# Fitting a nanobody to a DUF2794 protein

A tyrosine sits between two acidic residues on a strand of the target, a DUF2794 domain-containing protein from Maricaulis. That strand and a nearby helix form the site for a 126-residue nanobody.

Target sequence: MQSLSPFAKRKPDPVMWNRRELDAILRVYGRFVAQGEWKDYAIDGLRTEAVFSIFRRASEVPMFTVVKTPADTNRQGQYKVIAMSGQILKRGNDLTQVMKVFEKKKFQVID

Starting nanobody: QVQLVESGGGLVQAGGSLRLSCAASGRTSSLLTMGWFRQAQGKEREFVATIFLDVDAAYYTNSVKGRFTISRDDATNTVYLQMNSLKPEDTAIYYCAAQGFGGSIRMGKPESYAYWGQGTQVTVSS

The two are predicted to dock like this:
């Protein structure tokens, strides 16, 4: 197959969240926003991963990130939740199950 | 391929209320959020409120919390901003804005919003 014209040449597509993945994240995220715990978000599609960043306040440092790295599917799983410290709190290939890390009692207390 | 049309602006006395509407048309299934920014004369656009279209989640800038409520009507593809207890500092052009699923998205950054309305003036007199 001949390539498109140089002007129409495609860059590699970033890793993106799909609609079902965002729905799974947002169902959990929305509960904490309604409780006043989480104040801001960022969504990034990068070369090797998609990132959903969770902020307790309007700051430059996320409290948690939810990350999809498709290259890790056959290793410890493509989805993970990372705390501000860099600690991986949960990982796996089932995003709904990974998001259940936020159902632990330590995440349900409102200040 | 999405068009946003605001309505409902006007002149109101301090302490009064207004309800802004934003009707979306076109490929609205591609949208993640709809929300509002405002721009006072001589100032940068600032975030006011946003709502996710697929889940029950809404977010507000601190200065409007408790006074403004964002809501949606899925049947008409319309988002509303109910503005109560209006203050003169709320005077601005209010813009409806929407984000899709692609790229880098930040709630309060105008550059992350792909679609914008033409704006509607809100003037709050003292």
């Amino acid at each position: 197959m001949q390539s498109l014209s140089p002007f129409a040449k495609r860059k590699p597509d970033p890793v993106m969240w799909n609609r079902r993945e965002l729905d799974a994240i947002l169902r959990v995220y929305g509960r904490f926003v309604a409780q006043g715990e989480w104040k801001d978000y960022a969504i990034d599609g990068l070369r090797t991963e998609a990132v959903f960043s969770i902020f307790r306040r309007a700051s430059e440092v996320p409290m948690f990130t939810v990350v999809k790295t498709p290259a890790d599917t056959n290793r410890q799983g493509q989805y993970k939740v990372i705390a501000m410290s860099g600690q991986i709190l949960k990982r796996g290939n089932d995003l709904t199950q990974v998001m259940k890390v936020f159902e632990k009692k330590k995440f349900q207390v409102i200040d | 391929q999405v068009q946003l049309v605001e309505s409902g602006g006007g002149l109101v006395q301090a302490g009064g209320s207004l309800r802004l509407s934003c009707a979306a048309s076109g490929r609205t299934s591609s949208l993640l959020t709809m929300g509002w920014f405002r721009q006072a004369q001589g100032k940068e656009r600032e975030f006011v409120a946003t709502i996710f279209l697929d889940v029950d989640a809404a977010y507000y800038t601190n200065s409007v919390k408790g006074r403004f409520t964002i809501s949606r009507d899925d049947a008409t593809n319309t988002v509303y901003l109910q503005m109560n207890s209006l203050k003169p500092e709320d005077t601005a052009i209010y813009y409806c804005a929407a984000q899709g699923f692609g790229g880098s998205i930040r709630m309060g950054k105008p550059e992350s919003y792909a679609y914008w309305g033409q704006g509607t003036q809100v003037t709050v007199s003292s």

All structures and binding outcomes here are computed predictions, not measurements. Each candidate is built on the template, the best design so far, and only a predicted improvement is carried forward. Residues belong to the binder unless marked as the target's.

## Candidate 1

Do V55->T and I105->D do anything to binding? Yes, they are predicted to weaken it greatly.

In the template, V55 in CDR2 rests on target L26, while I105 in CDR3 lies against target I43 and pairs with its backbone. The candidate finds no reliable placement. Polar groups probably suit these greasy spots poorly, though either swap could be responsible.

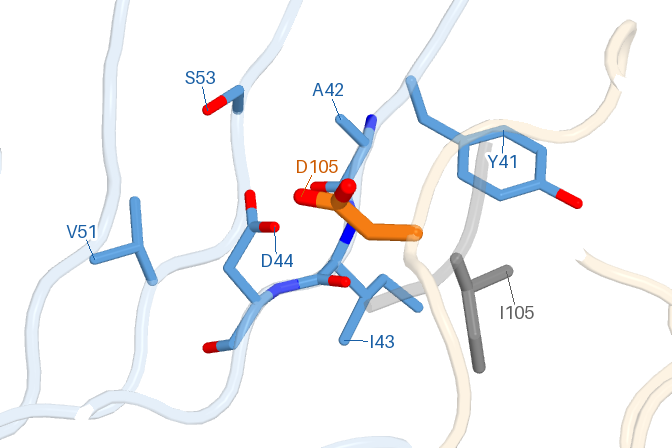
I105->D, overlaid on the earlier pose near target I43 and D44, with the old side chain gray, the new orange and target residues blue. The close-ups each come from a single predicted structure, whose polar contacts are dashed; the text counts only contacts that most of the models share.

## Candidate 2

Is A58->I with F101->L a gain or a loss? Seemingly neither; the prediction is a wash.

I58 in CDR2 just reaches target V33. In CDR3, the smaller L101 keeps target R19 but gives up target L22. New hydrogen bonds elsewhere, to target R19 and Y29, may compensate.

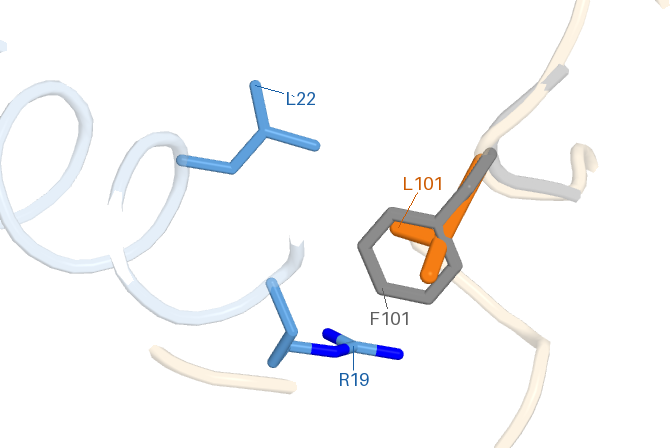
F101->L beside target R19 and L22.

## Candidate 3

Should we expect A57->V and S104->N to boost binding? Yes, a boost is predicted, and both enter the template.

V57 in CDR2 settles against target G30, where the missing side chain leaves room on the helix. Position 104 in CDR3 trades a hydrogen bond to target D44 for one to the backbone of target G45. Either could help. Meanwhile, R106 shifts its salt bridge from target D40 to D44.

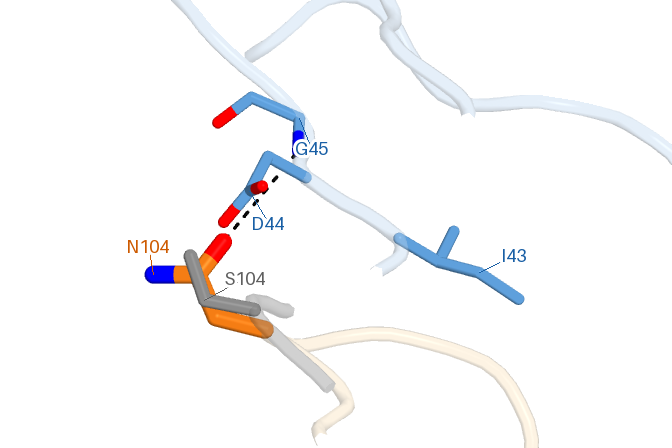
S104->N beside target I43, D44 and G45.

## Candidate 4

What do T33->F and M107->L do to the strength of the complex? They weaken it sharply in the prediction.

T33 in CDR1 grazes target Y41, the strand's tyrosine, and M107 in CDR3 presses against it. No dependable arrangement survives the swaps. A bulky ring or a branched replacement for flexible methionine may crowd this spot.

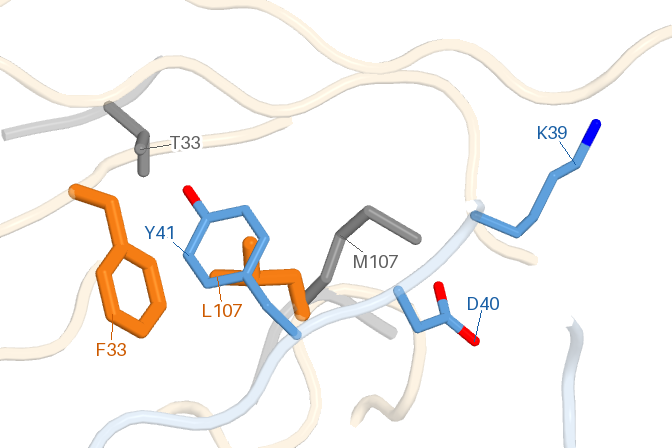
M107->L and T33->F near target D40 and Y41.

## Candidate 5

Where does F101->L with N104->Y belong: stronger binder, weaker binder or no change? No change is predicted.

Y104 lies against target A42 and D44 but loses the hydrogen bond to target G45. L101 only skims target L22, where phenylalanine covers both target R19 and L22. The gains and losses may cancel.

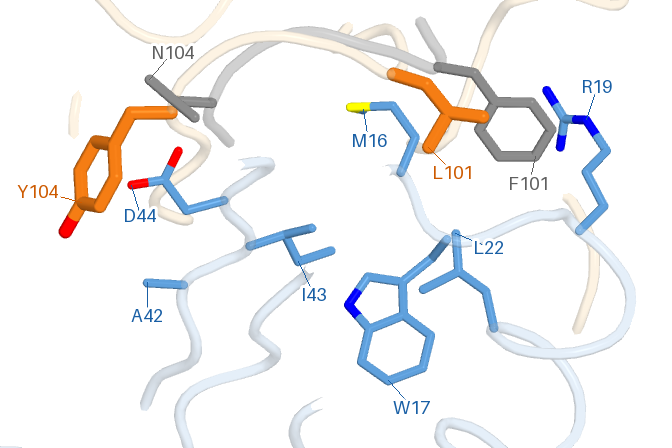
N104->Y and F101->L with target R19, L22, A42 and D44.

## Candidate 6

How does S29->R with F52->G fare against the template? It is predicted to fare far worse.

S29 in CDR1 hydrogen-bonds to target R19 through its backbone, and F52 in CDR2 spans target L26 and Y41. The candidate cannot be placed with confidence. Removing that ring plausibly leaves a cavity, although arginine near target R19 could also hurt.

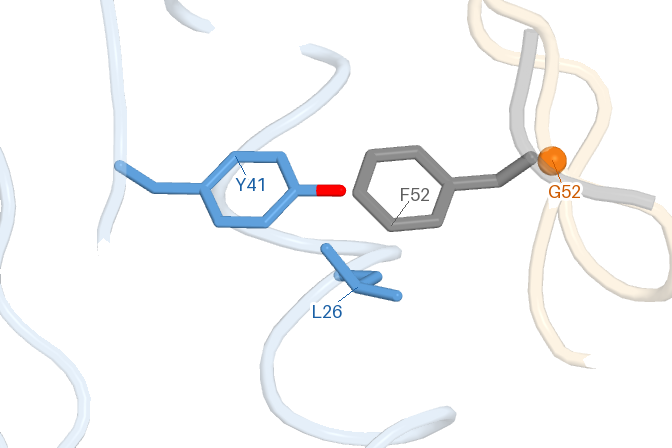
F52->G beside target L26 and Y41.

## Candidate 7

Do Y59->T and I105->F affect binding at all? Yes, they strengthen it in the prediction, and both are kept.

F105 preserves the backbone pairing with target I43 and extends its packing to target Y41. T59 in CDR2 retains only glancing contact with target Y29, V33 and K39, which tyrosine covers closely. The added ring is the likelier benefit, but neither swap is tested alone. R106 also returns to target D40.

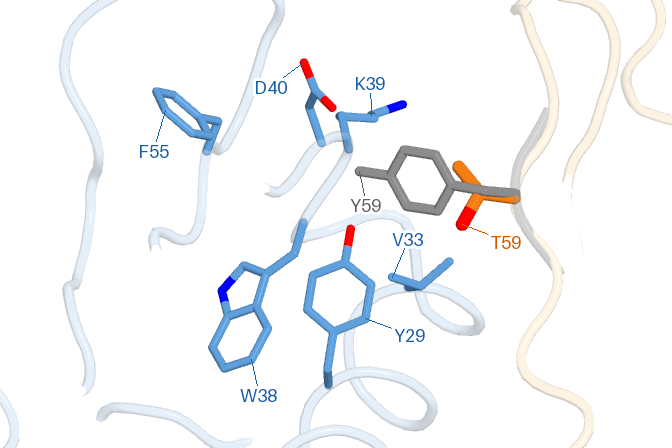
Y59->T near target Y29, V33, K39 and D40.

## Candidate 8

Is G108->K a gain or a loss for binding? A predicted gain, so it joins the template.

Glycine at this CDR3 position hardly reaches target D40. Lysine lies along it and forms a salt bridge. This lone swap earns the credit, probably by pairing opposite charges.

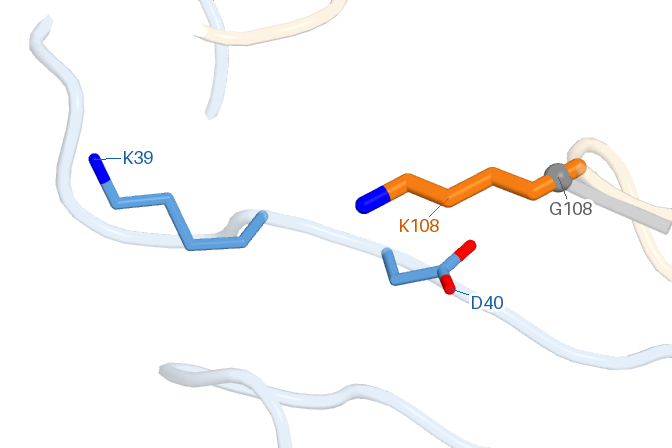
G108->K beside target K39 and D40.

## Candidate 9

Should we expect D54->Y to boost binding? No, expect a steep decline.

D54 in CDR2 forms a salt bridge with target R19, despite sitting near the like-charged target D23. Tyrosine contacts target R19, L22 and D23 but carries no charge. The salt bridge appears to be worth more than the extra packing.

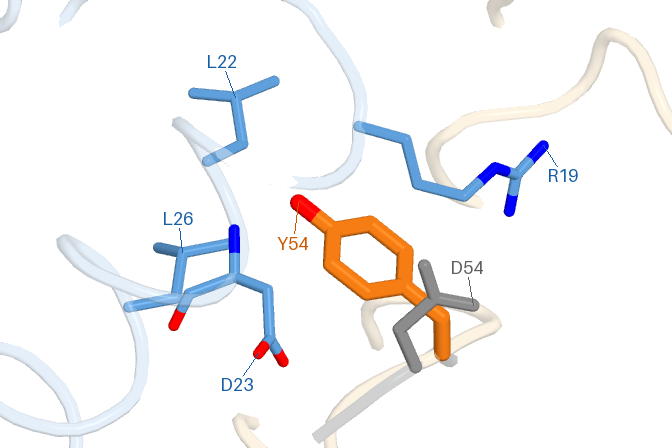
D54->Y among target R19, L22 and D23.

## Candidate 10

What do T59->D and N104->E do to the complex? They are predicted to weaken it.

D59 gains a hydrogen bond to target Y29 and closer contact with target V33. E104, however, loses the bond to target G45 and brings negative charge near target D44. That repulsion may outweigh the gains.

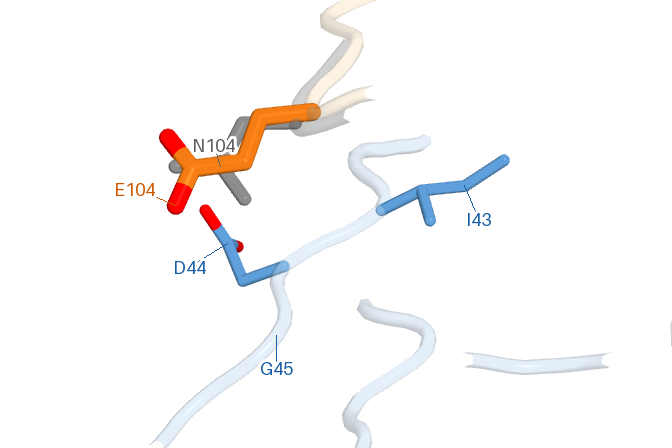
N104->E beside target D44 and G45.

## Candidate 11

Does N104->S with R106->Y make a stronger binder, a weaker one or no change? A much weaker one, by prediction.

In this comparison the template's R106, in CDR3, is modelled forming a salt bridge with target D44 and a hydrogen bond with the backbone of target I43. Y106 and S104 both hydrogen-bond to target D44, but neither offsets its charge. Since S104 merely restores the starting residue, losing arginine is the likelier cause.

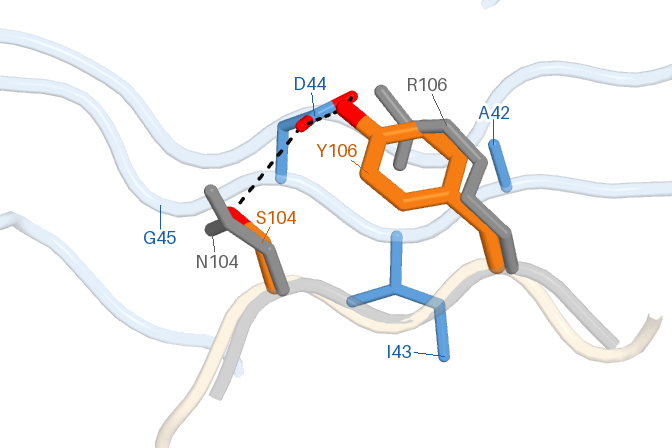
R106->Y and N104->S along target A42, I43, D44 and G45.

## Candidate 12

How does V55->H fare compared with the template? Its predicted binding is worse.

Valine nestles among target D23, L26 and R27. Histidine adds a hydrogen bond to target D23 but loses target R27, suggesting that nonpolar fit matters more on this stretch of helix.

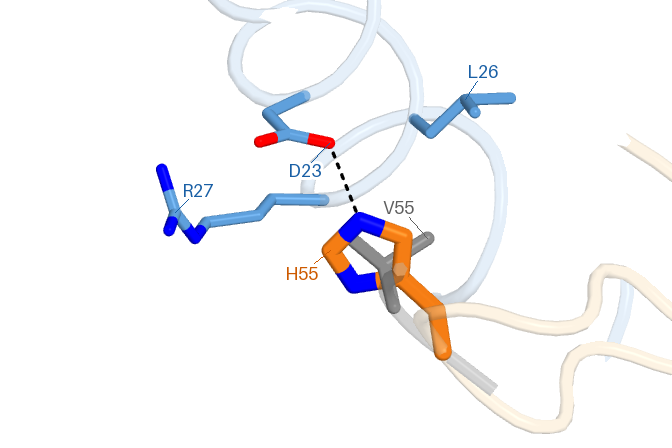
V55->H beside target D23, L26 and R27.

## Candidate 13

Do V55->L and A58->T change binding at all? Yes, they are predicted to strengthen it, and both go forward.

L55 keeps target D23 and R27 but leaves target L26, while position 58 still only brushes target V33. These contacts do not explain the gain. It may arise elsewhere: R106 adds a salt bridge with target E60, and the backbone of K108 bonds to target D40.

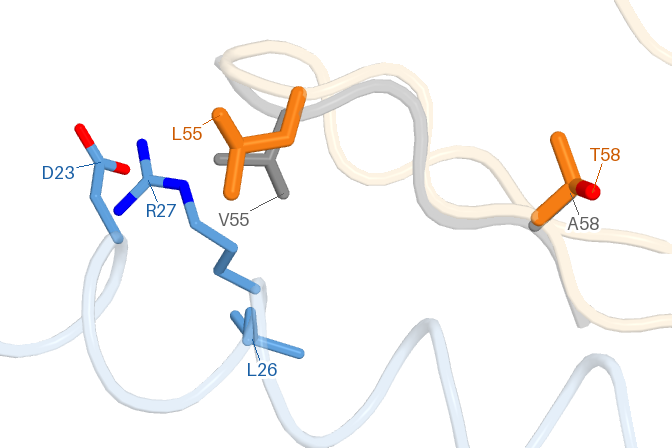
V55->L and A58->T with target D23, L26 and R27.

## Candidate 14

Is G103->D with P110->A a gain or a loss? Neither, according to the prediction.

Both positions lie in CDR3. Position 103 grazes target M16 and I43 before and after, and position 110 makes no lasting contact, so there is probably little to disturb.

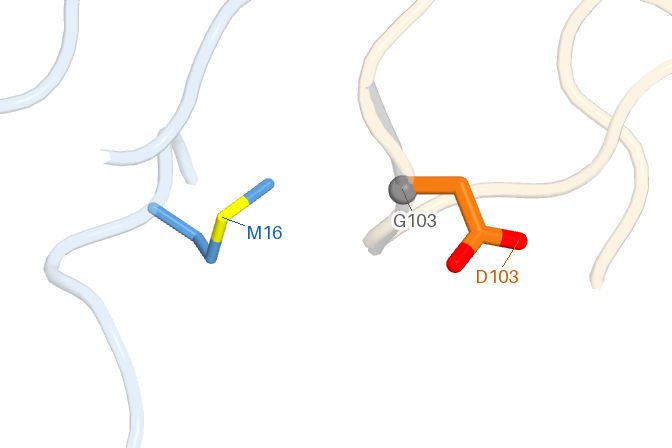
G103->D near target M16.

## Candidate 15

Should we expect a boost from R106->N and M107->I? No, a large decline is predicted.

R106 forms salt bridges with target D40 and E60, while M107 lies on target Y41 and pairs with its backbone. The candidate has no trustworthy bound structure. Lost charge, an awkward branched side chain or both could be responsible.

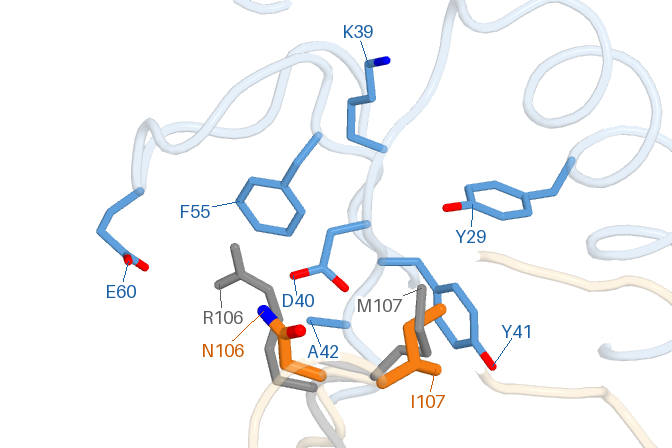
R106->N and M107->I, overlaid on the earlier pose near target D40, Y41 and E60.

## Candidate 16

What do G103->D and K109->R do to the strength of the complex? Nothing notable is predicted.

D103 again stays at the margin. R109 in CDR3 turns a faint contact with target E60 into a salt bridge. It may add little because R106 already pairs with that acid.

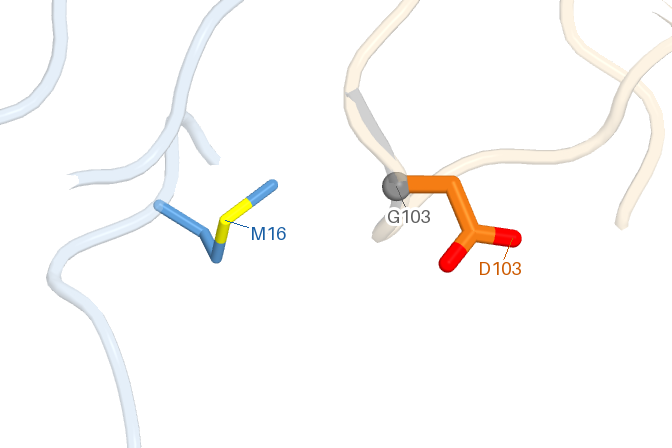
G103->D beside target M16.

## Candidate 17

Which bin takes L31->G with K108->H: stronger, weaker or unchanged? Far weaker, as modelled.

H108 still touches target D40 but lacks the hydrogen bonds K108 makes to target K39 and D40. G31 in CDR1 loses a light contact with target R19. The whole binder shifts, and S29 loses its bond to that arginine. Either swap could drive the movement.

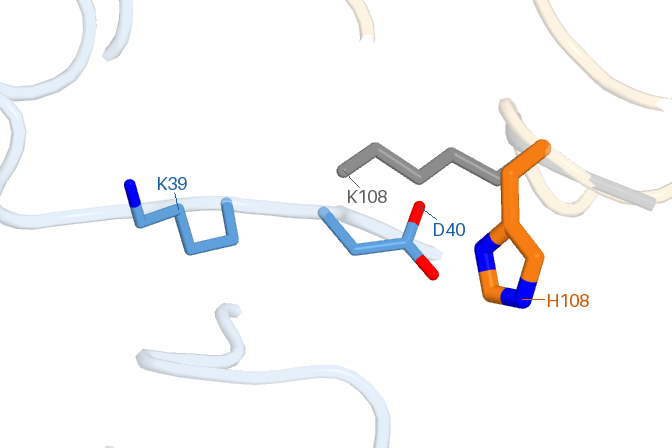
K108->H beside target K39 and D40.

## Candidate 18

How does G102->P with K108->G fare against the template? Far worse, in the prediction.

Position 102 in CDR3 skims target M16 either way, while G108 gives up lysine's hold on target K39 and D40. Undoing candidate 8 probably costs binding, although proline may also strain the loop.

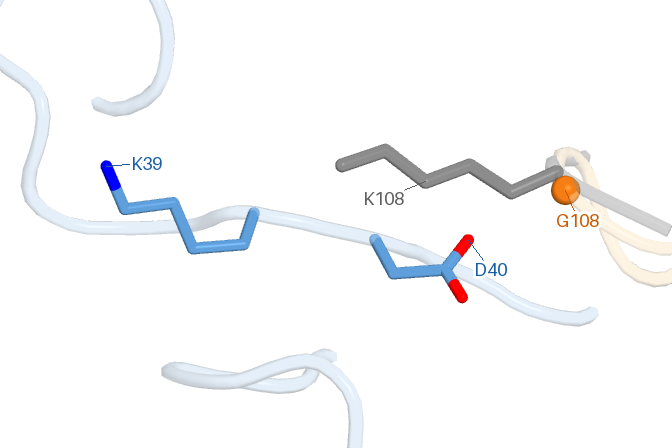
K108->G beside target K39 and D40.

## Candidate 19

Do T33->I and D54->N do anything to binding? Yes, they are predicted to weaken it substantially.

Position 33 stays at the edge of target Y41. N54 removes the like charge near target D23 but also the salt bridge with target R19. As in candidate 9, that bridge seems important, though I33 may share the blame.

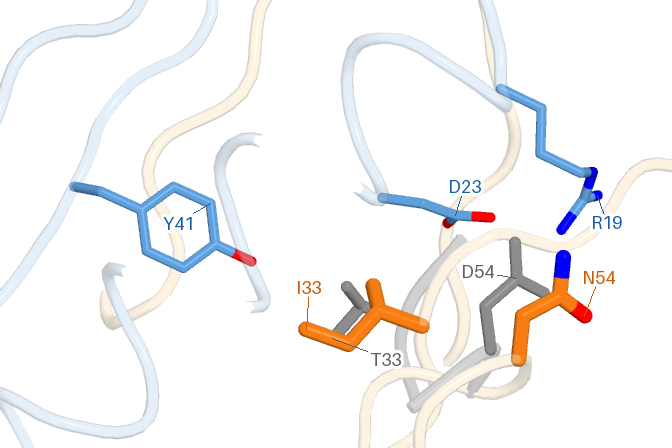
D54->N and T33->I with target R19, D23 and Y41.

## What the target wants

Candidate 13 is the best overall, with a confidently modelled interface and predicted binding far better than the start. It carries V55->L, A57->V, A58->T, Y59->T, S104->N, I105->F and G108->K.

Final nanobody: QVQLVESGGGLVQAGGSLRLSCAASGRTSSLLTMGWFRQAQGKEREFVATIFLDLDVTTYTNSVKGRFTISRDDATNTVYLQMNSLKPEDTAIYYCAAQGFGGNFRMKKPESYAYWGQGTQVTVSS

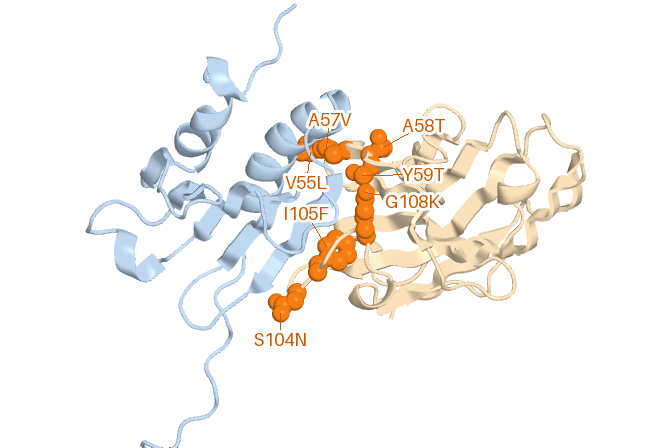
The final complex, target pale blue and binder pale orange, with side chains that differ from the start as orange spheres.

Along the strand, the predictions favor a CDR3 that pairs with the backbone of target Y41 and I43 and covers them with hydrophobic side chains, here F105 and M107. They favor positive R106 and K108 near target D40, and a neutral residue such as N104 near target D44 and G45. Of the retained swaps, only G108->K shows its benefit in isolation.

Along the helix, they favor acidic D54 facing target R19, aromatic F52 on target L26, and aliphatic side chains at 55 and 57. Binder positions 101, 103, 109 and 110 appear to tolerate the swaps tried.

The predictions argue against removing the charge at 54, 106 or 108, or placing a polar residue at 55. Paired swaps also suggest avoiding acids at 104 and 105, glycine at 52, added bulk at 33 and branched replacements for M107.